Student: What is the target?

Tutor: A Haloarcula protein containing a halobacterial output domain; our sequence may be just that domain. The site combines a strand edge with neighbouring helices and loops.

Student: Here is the target: MSGTEDGGEVVDSVTEPYESITEVLVRAVSTASDCDPIDLPPLAETVDADVLEALFPAPDSDLTVSFEFAGMDIVLQSPATVYVQRVSLPE

And the starting nanobody: QVQLQESGGGLVQAGDSLRLSCAASGRTFGINIMGWFRQAPGKEREFVAASDSVRYYPDSVKGRFTISRNNAKNTVYLQMNSLKPEDTAVYYCVASLDRNPRAFLENPEYNYWGQGTQVTVSS

Here is the predicted structure of the unmutated complex.
Amino acid sequence: MSGTEDGGEVVDSVTEPYESITEVLVRAVSTASDCDPIDLPPLAETVDADVLEALFPAPDSDLTVSFEFAGMDIVLQSPATVYVQRVSLPE
Amino acid sequence: QVQLQESGGGLVQAGDSLRLSCAASGRTFGINIMGWFRQAPGKEREFVAASDSVRYYPDSVKGRFTISRNNAKNTVYLQMNSLKPEDTAVYYCVASLDRNPRAFLENPEYNYWGQGTQVTVSS
């Protein structure tokens, strides 16, 4: 479909040791959805944040993690990049 | 204690698609992660895909393979698109009671394993 730079798509990365993958993920989804983070559904209802934080950053692996959250398609990619785009309508 | 049965393997042409299935039976209570590893002759086992509440893939299959799961039937599926000769391998269904995906990926010998199904992709 469309590239990562159109209106509902966000790319962000964990670049500092004090950042967590879940903080970057929520920030990216908030940006892509134009919603305040407090208004997003709880991430814990979709995925265990402790598990994601144990997996990422993953500088020595070639891991991709994929799921849907808050109406968005989420891809987490090693070492610690978050891709967010809107879920396509069923076709 | 947990039995895994793969199906759907076979011989296909490069560029074709194939769908593998794996059903778990026996003591399936508490299975948390299900997924797939593969092994080509003379090579080490390689992680292919896994699923719990999310889906995990290595770069080698990203965008081509999709894992899905039917928890009510304790069944996992692997849709393999755009197959290449280098995808030729025995594909093993793998299941874990541990909810930690790192253990699943890094210590796969502690998981339950099926007997494998052959996938052969000719050019």

Tutor: Numbering is sequential along each chain, without an antibody scheme. Every structure and binding outcome here is a prediction, with no measurement behind it. Each trial mutates the parent, the best binder so far.

Student: In CDR2, Val54 packs against target Val47, Val65 and Phe67. In CDR3, Arg102 rests on target Leu55 and Leu105 grazes Leu63. If I introduce Val54→Thr, Arg102→Val and Leu105→Asp, does binding go down?

Tutor: Yes, predicted binding drops sharply, and no reliable pose emerges. Polar groups may suit these greasy contacts poorly, but the three effects are inseparable.

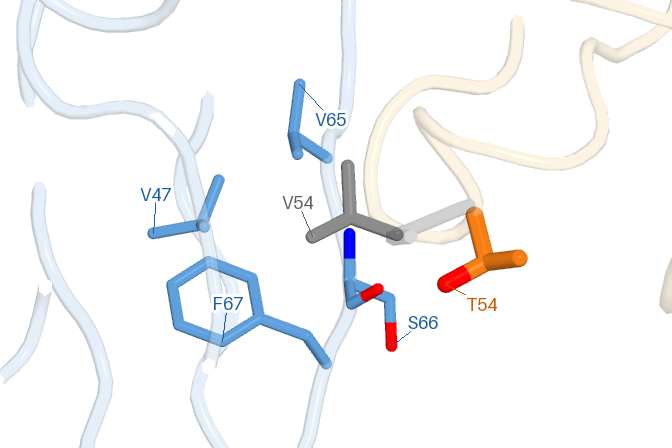
Val54→Thr on the parent's pose near target Val47, Val65 and Phe67, with the old side chain gray, the new orange and target residues blue. Here and below, any dashes link polar atoms that lie close in one sampled model; the text follows the consensus of the predictions, so the two can differ.

Student: I'd welcome your opinion on whether Val54→Ala alone, at that hydrophobic patch, pushes affinity up or down.

Tutor: Far down, in the prediction, with no dependable pose. Alanine presumably covers less of the patch.

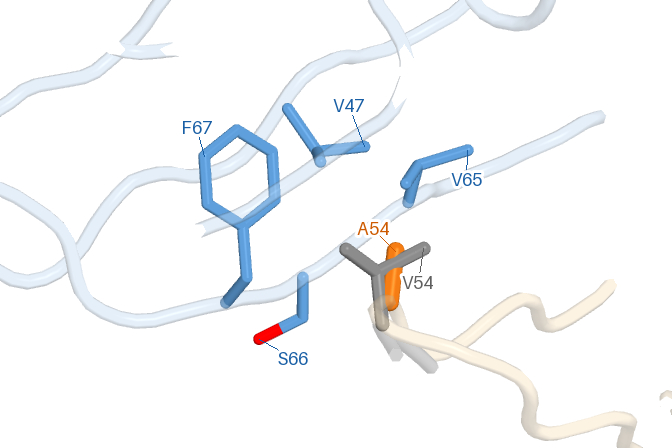
Val54→Ala on the parent's pose, near target Val47, Val65 and Phe67.

Student: CDR2's Arg55 hydrogen-bonds to target Ser66, including backbone to backbone, and salt-bridges Glu68. Rank Val54→Ala with Arg55→Lys against the parent.

Tutor: The parent is predicted to bind much more strongly; the variant's placement is uncertain. Lysine keeps the charge but doesn't rescue the alanine.

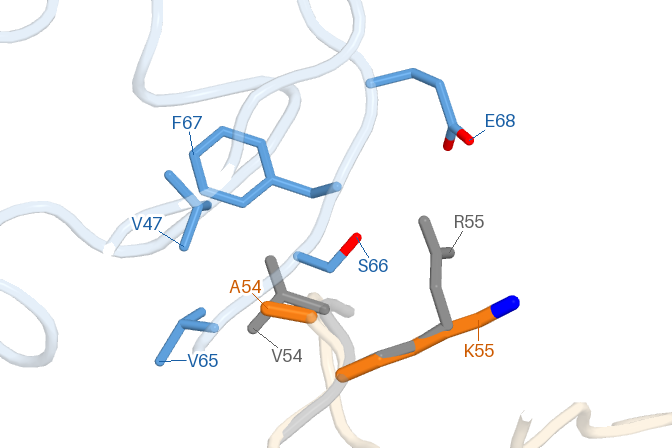
Arg55→Lys and Val54→Ala on the parent's pose, near target Ser66, Phe67 and Glu68.

Student: CDR2's Asp59 pairs backbones with target Asp62, bringing their charges close. What would you expect Val54→Ala with Asp59→Gln to do to binding?

Tutor: Probably strengthen it, so this becomes the parent. Of the patch, Ala54 packs only on Phe67, while Gln59 keeps the backbone bond without the like charge. Since alanine alone fares badly, glutamine makes the difference, likely by relieving repulsion.

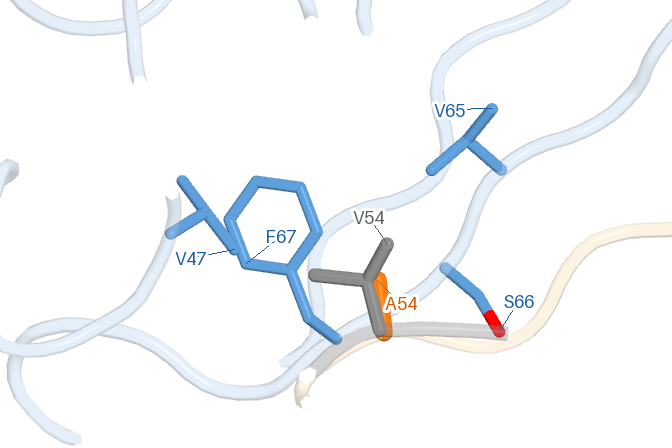
Val54→Ala beside target Val47, Val65 and Phe67.

Student: CDR2's Tyr57 pairs backbones with target Thr64. True or false: the Tyr57→Met variant binds less tightly than the parent.

Tutor: True, far less tightly by prediction, and without a settled pose. A backbone bond shouldn't need a ring, so the contacts don't explain this.

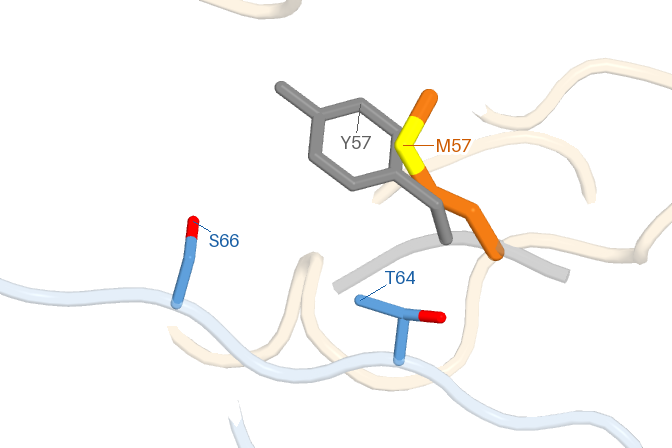
Tyr57→Met on the parent's pose, near target Thr64 and Ser66.

Student: Next door, Tyr56 packs against target Val65. Would Tyr56→Asn be a step backward?

Tutor: Yes, predicted binding worsens greatly, and no convincing complex forms. Small, polar asparagine probably cannot replace tyrosine's fit against this nonpolar surface.

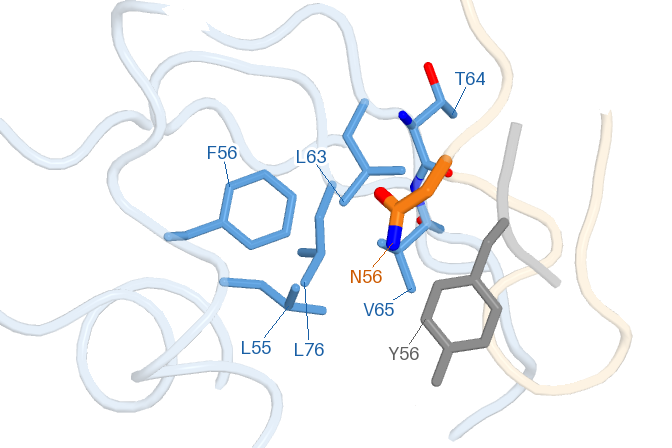
Tyr56→Asn on the parent's pose, near target Leu55, Leu63 and Val65.

Student: Binder Ala54 touches target Phe67, and Leu105 brushes target Leu63. If I introduce Ala54→Leu and Leu105→Gly, does binding go down?

Tutor: Yes, computed binding falls steeply. Leu54 reaches target Val47, Val65 and Phe67, but Gly105 makes no lasting contact. Binder Ser53 also loses its bond to target Thr46, and Arg99 its salt bridge to target Asp48. Either mutation could be responsible; more packing in one spot needn't help overall.

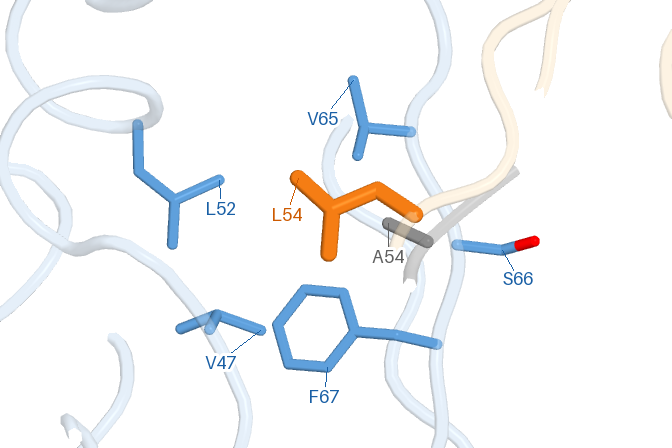
Ala54→Leu beside target Val47, Val65 and Phe67.

Student: Binder Arg55, Tyr56 and Tyr57 meet target Ser66, Val65 and Thr64 respectively. Do Arg55→Lys, Tyr56→Ile and Tyr57→Glu together push affinity up or down?

Tutor: Predicted affinity goes far down, with no trustworthy pose. Losing both rings and adding an acid near an acidic target may disrupt the strand pairing.

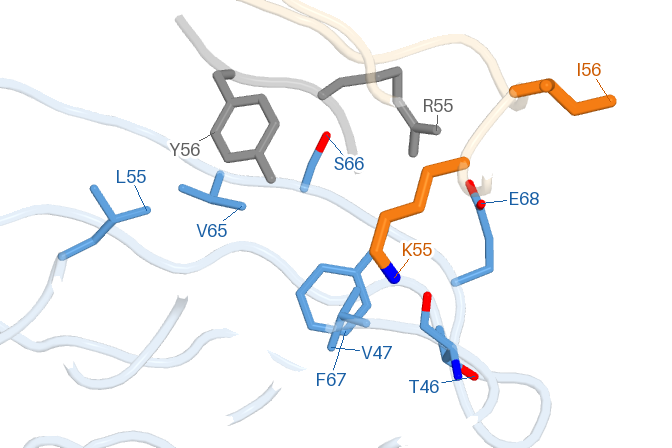
Tyr56→Ile and Arg55→Lys on the parent's pose, near target Leu55, Val65 and Ser66.

Student: CDR2's Ser53 hydrogen-bonds to the backbone of target Thr46. Which binds more strongly, Ser53→Arg or the parent?

Tutor: The variant appears stronger in the prediction and becomes the parent. Arg53 bonds to the backbone of target Ala44, Glu45 and Thr46 and packs on Val47. Its long, positive side chain probably suits the exposed carbonyls at this helix end.

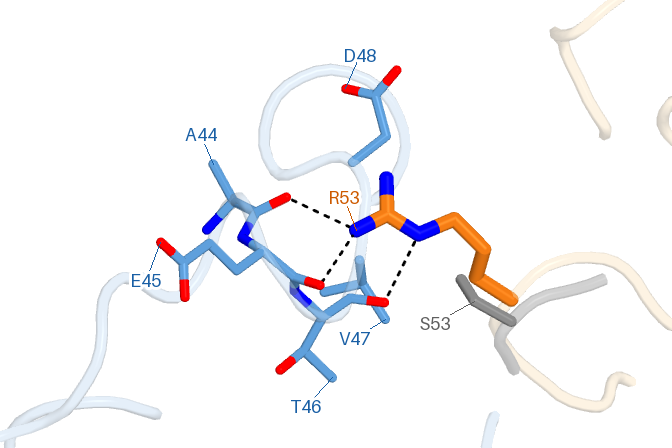
Ser53→Arg beside target Ala44, Glu45, Thr46 and Val47.

Student: With Arg53 on that helix, and Tyr57 and Gln59 bonded to target Thr64 and Asp62, what would you expect from Arg53→Ser, Tyr57→His and Gln59→Tyr?

Tutor: Probably much weaker binding; the pose is unresolved. Giving up arginine's bonds plausibly contributes, though the other mutations may too.

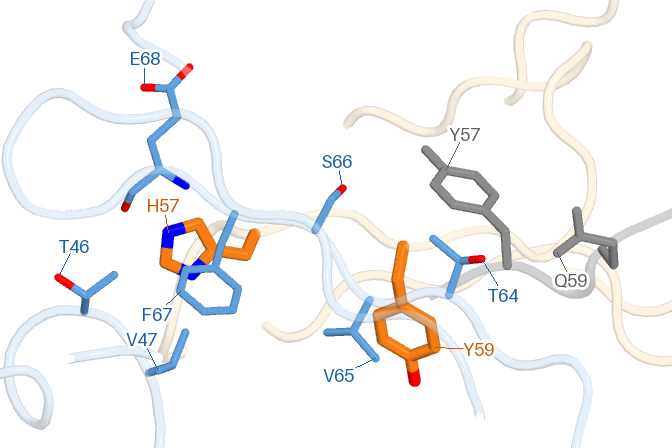
Gln59→Tyr and Tyr57→His on the parent's pose, with target Thr64, Val65 and Ser66.

Student: CDR3's Pro101 packs on target Val51 and Leu55, while Arg55 and Tyr57 hold the target strand. True or false: Arg55→Lys, Tyr57→Met and Pro101→Ala together bind less tightly than the parent.

Tutor: False; they are predicted to bind more tightly, and all three carry forward. Lys55 keeps only the backbone pairing with target Ser66, Met57 adds a bond to Thr64, and Ala101 just skims Val51. Binder Gln59 now packs on target Thr64, Ser60 bonds to target Asp62, and Asn100 packs on target Val51. Binder Arg99 loses its salt bridge, and Arg102 its bond to target Ala54.

The interface may settle differently, but no single mutation earns the credit. Methionine hurts alone in an earlier parent, so context evidently matters.

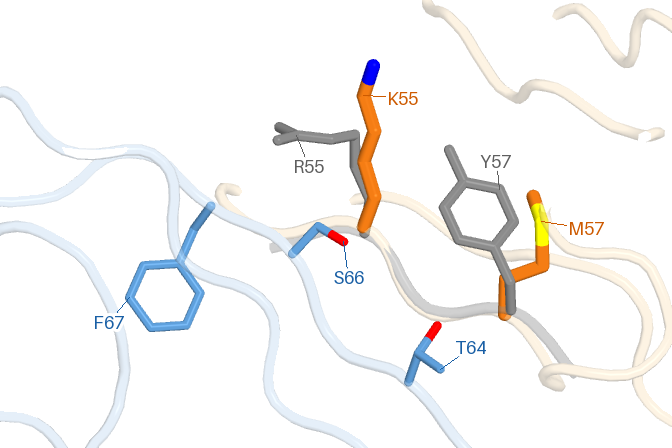
Arg55→Lys and Tyr57→Met beside target Thr64, Ser66 and Phe67.

Student: Tyr56 now contacts target Leu55 and Val65, Met57 target Thr64, and CDR3's Asn100 target Val51. Would Tyr56→Asp, Met57→Leu and Asn100→Leu be a step backward?

Tutor: Yes, a large one in the model, leaving no credible pose. Burying a charge against hydrophobic residues is a likely cost, though not isolated here.

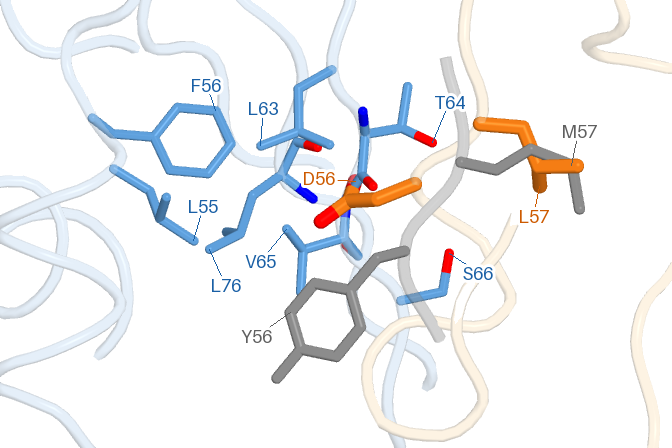
Tyr56→Asp and Met57→Leu on the parent's pose, near target Leu55, Thr64 and Val65.

Student: If I introduce Tyr56→His and Met57→Val at those same contacts, does binding go down?

Tutor: Yes, expected binding plunges, and the pose is unclear. Histidine's smaller, more polar ring may fit poorly, or branched valine may disturb the pairing.

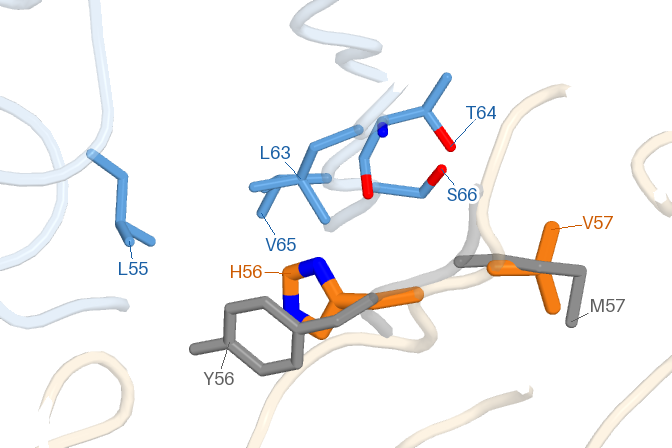
Tyr56→His and Met57→Val on the parent's pose, near target Leu55, Thr64 and Val65.

Student: CDR2's Pro58 lightly touches target Asp62 and Leu63, and Leu105 now packs on target Leu55. Do Pro58→Ser and Leu105→Tyr push affinity up or down?

Tutor: Down substantially, as modelled. Ser58 bonds to target Asp62 and Tyr105 still meets Leu55, but binder Met57, Gln59 and Ser60 lose their recent gains along the strand. Proline's rigidity may hold that stretch in place, although tyrosine's bulk could also interfere.

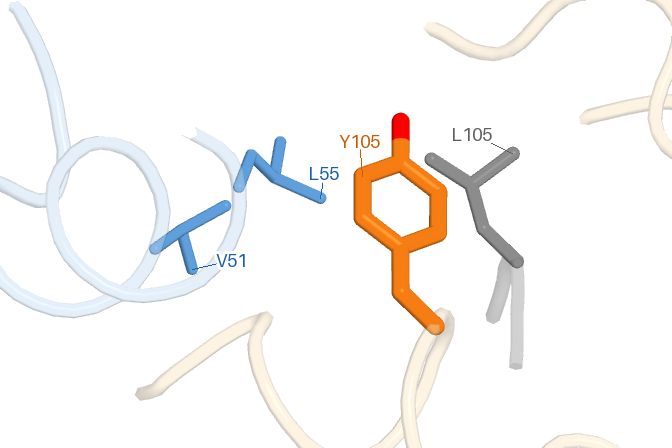
Leu105→Tyr beside target Val51 and Leu55.

Student: CDR3's Ala103 has no persistent target contact. Rank Ala103→Leu against the parent.

Tutor: They look equivalent in predicted binding, so the parent stays. Leucine makes no lasting contact either. Binder Arg99 regains target Asp48 while Asn100 loses target Val51, perhaps an even trade.

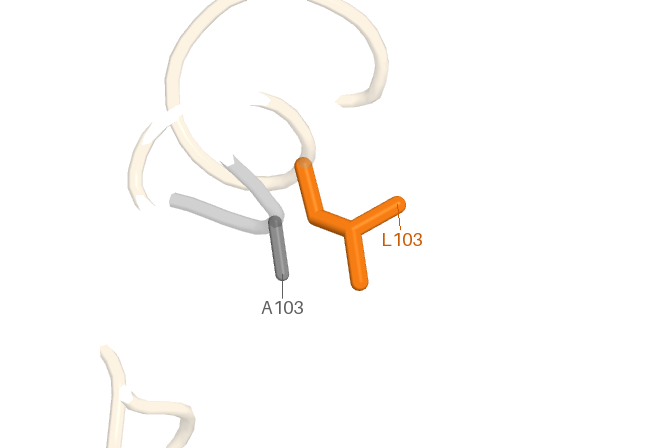
Ala103→Leu, with no target residue close enough to draw.

Student: Tyr56 sits against target Leu55 and Val65. What would you expect Tyr56→Phe to do to binding?

Tutor: Probably weaken it greatly. Phenylalanine keeps both contacts, though binder Asn100 loses target Val51. The hydroxyl seems to matter, but the contacts don't reveal why.

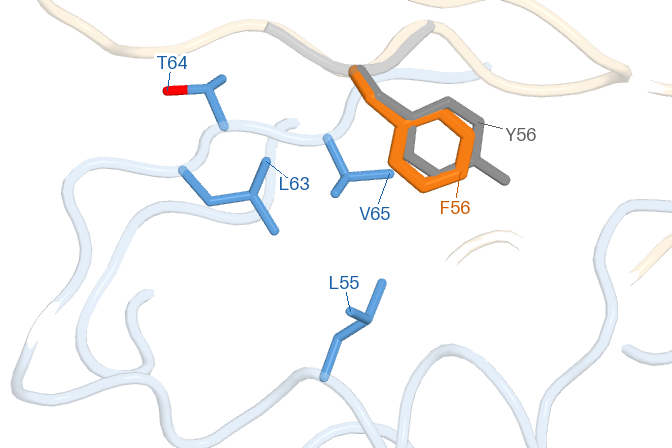
Tyr56→Phe beside target Leu55, Leu63 and Val65.

Student: Which design comes out best?

Tutor: The one carrying Ser53→Arg, Val54→Ala, Arg55→Lys, Tyr57→Met, Asp59→Gln and Pro101→Ala. It is predicted to bind far better than the start, with a confidently modelled interface.

Its sequence is: QVQLQESGGGLVQAGDSLRLSCAASGRTFGINIMGWFRQAPGKEREFVAASDRAKYMPQSVKGRFTISRNNAKNTVYLQMNSLKPEDTAVYYCVASLDRNARAFLENPEYNYWGQGTQVTVSS

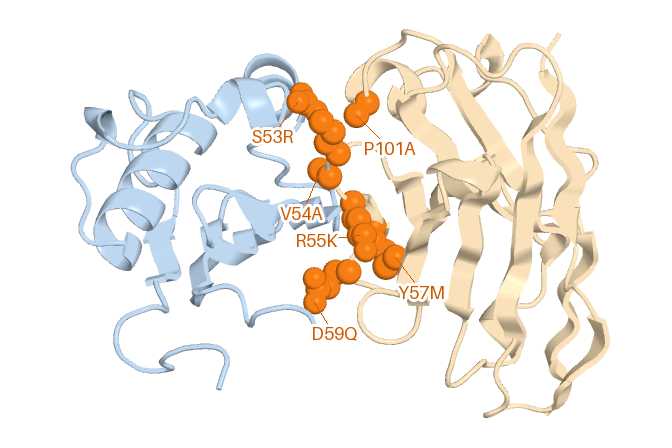
The whole final complex, target pale blue and binder pale orange, with side chains that differ from the start as orange spheres.

Student: So what does this target want?

Tutor: The predictions favor a CDR2 that pairs with the target strand through the backbones of binder positions 55, 57 and 59. Lys55 and Met57 suit it when accompanied by Ala101. They favor arginine at 53 for the helix backbone, tyrosine at 56 against target Leu55 and Val65, and neutral glutamine at 59 beside target Asp62. Alanine at 54 suffices against target Phe67 once that glutamine is present.

In CDR3, Asn100, Arg102 and Leu105 cover the target's helical face around Val51 and Leu55. Pro58 and Leu105 are prudent to keep, though neither is changed alone. Above all, the predictions argue against an acid at binder position 59 and against replacing Tyr56, even with phenylalanine.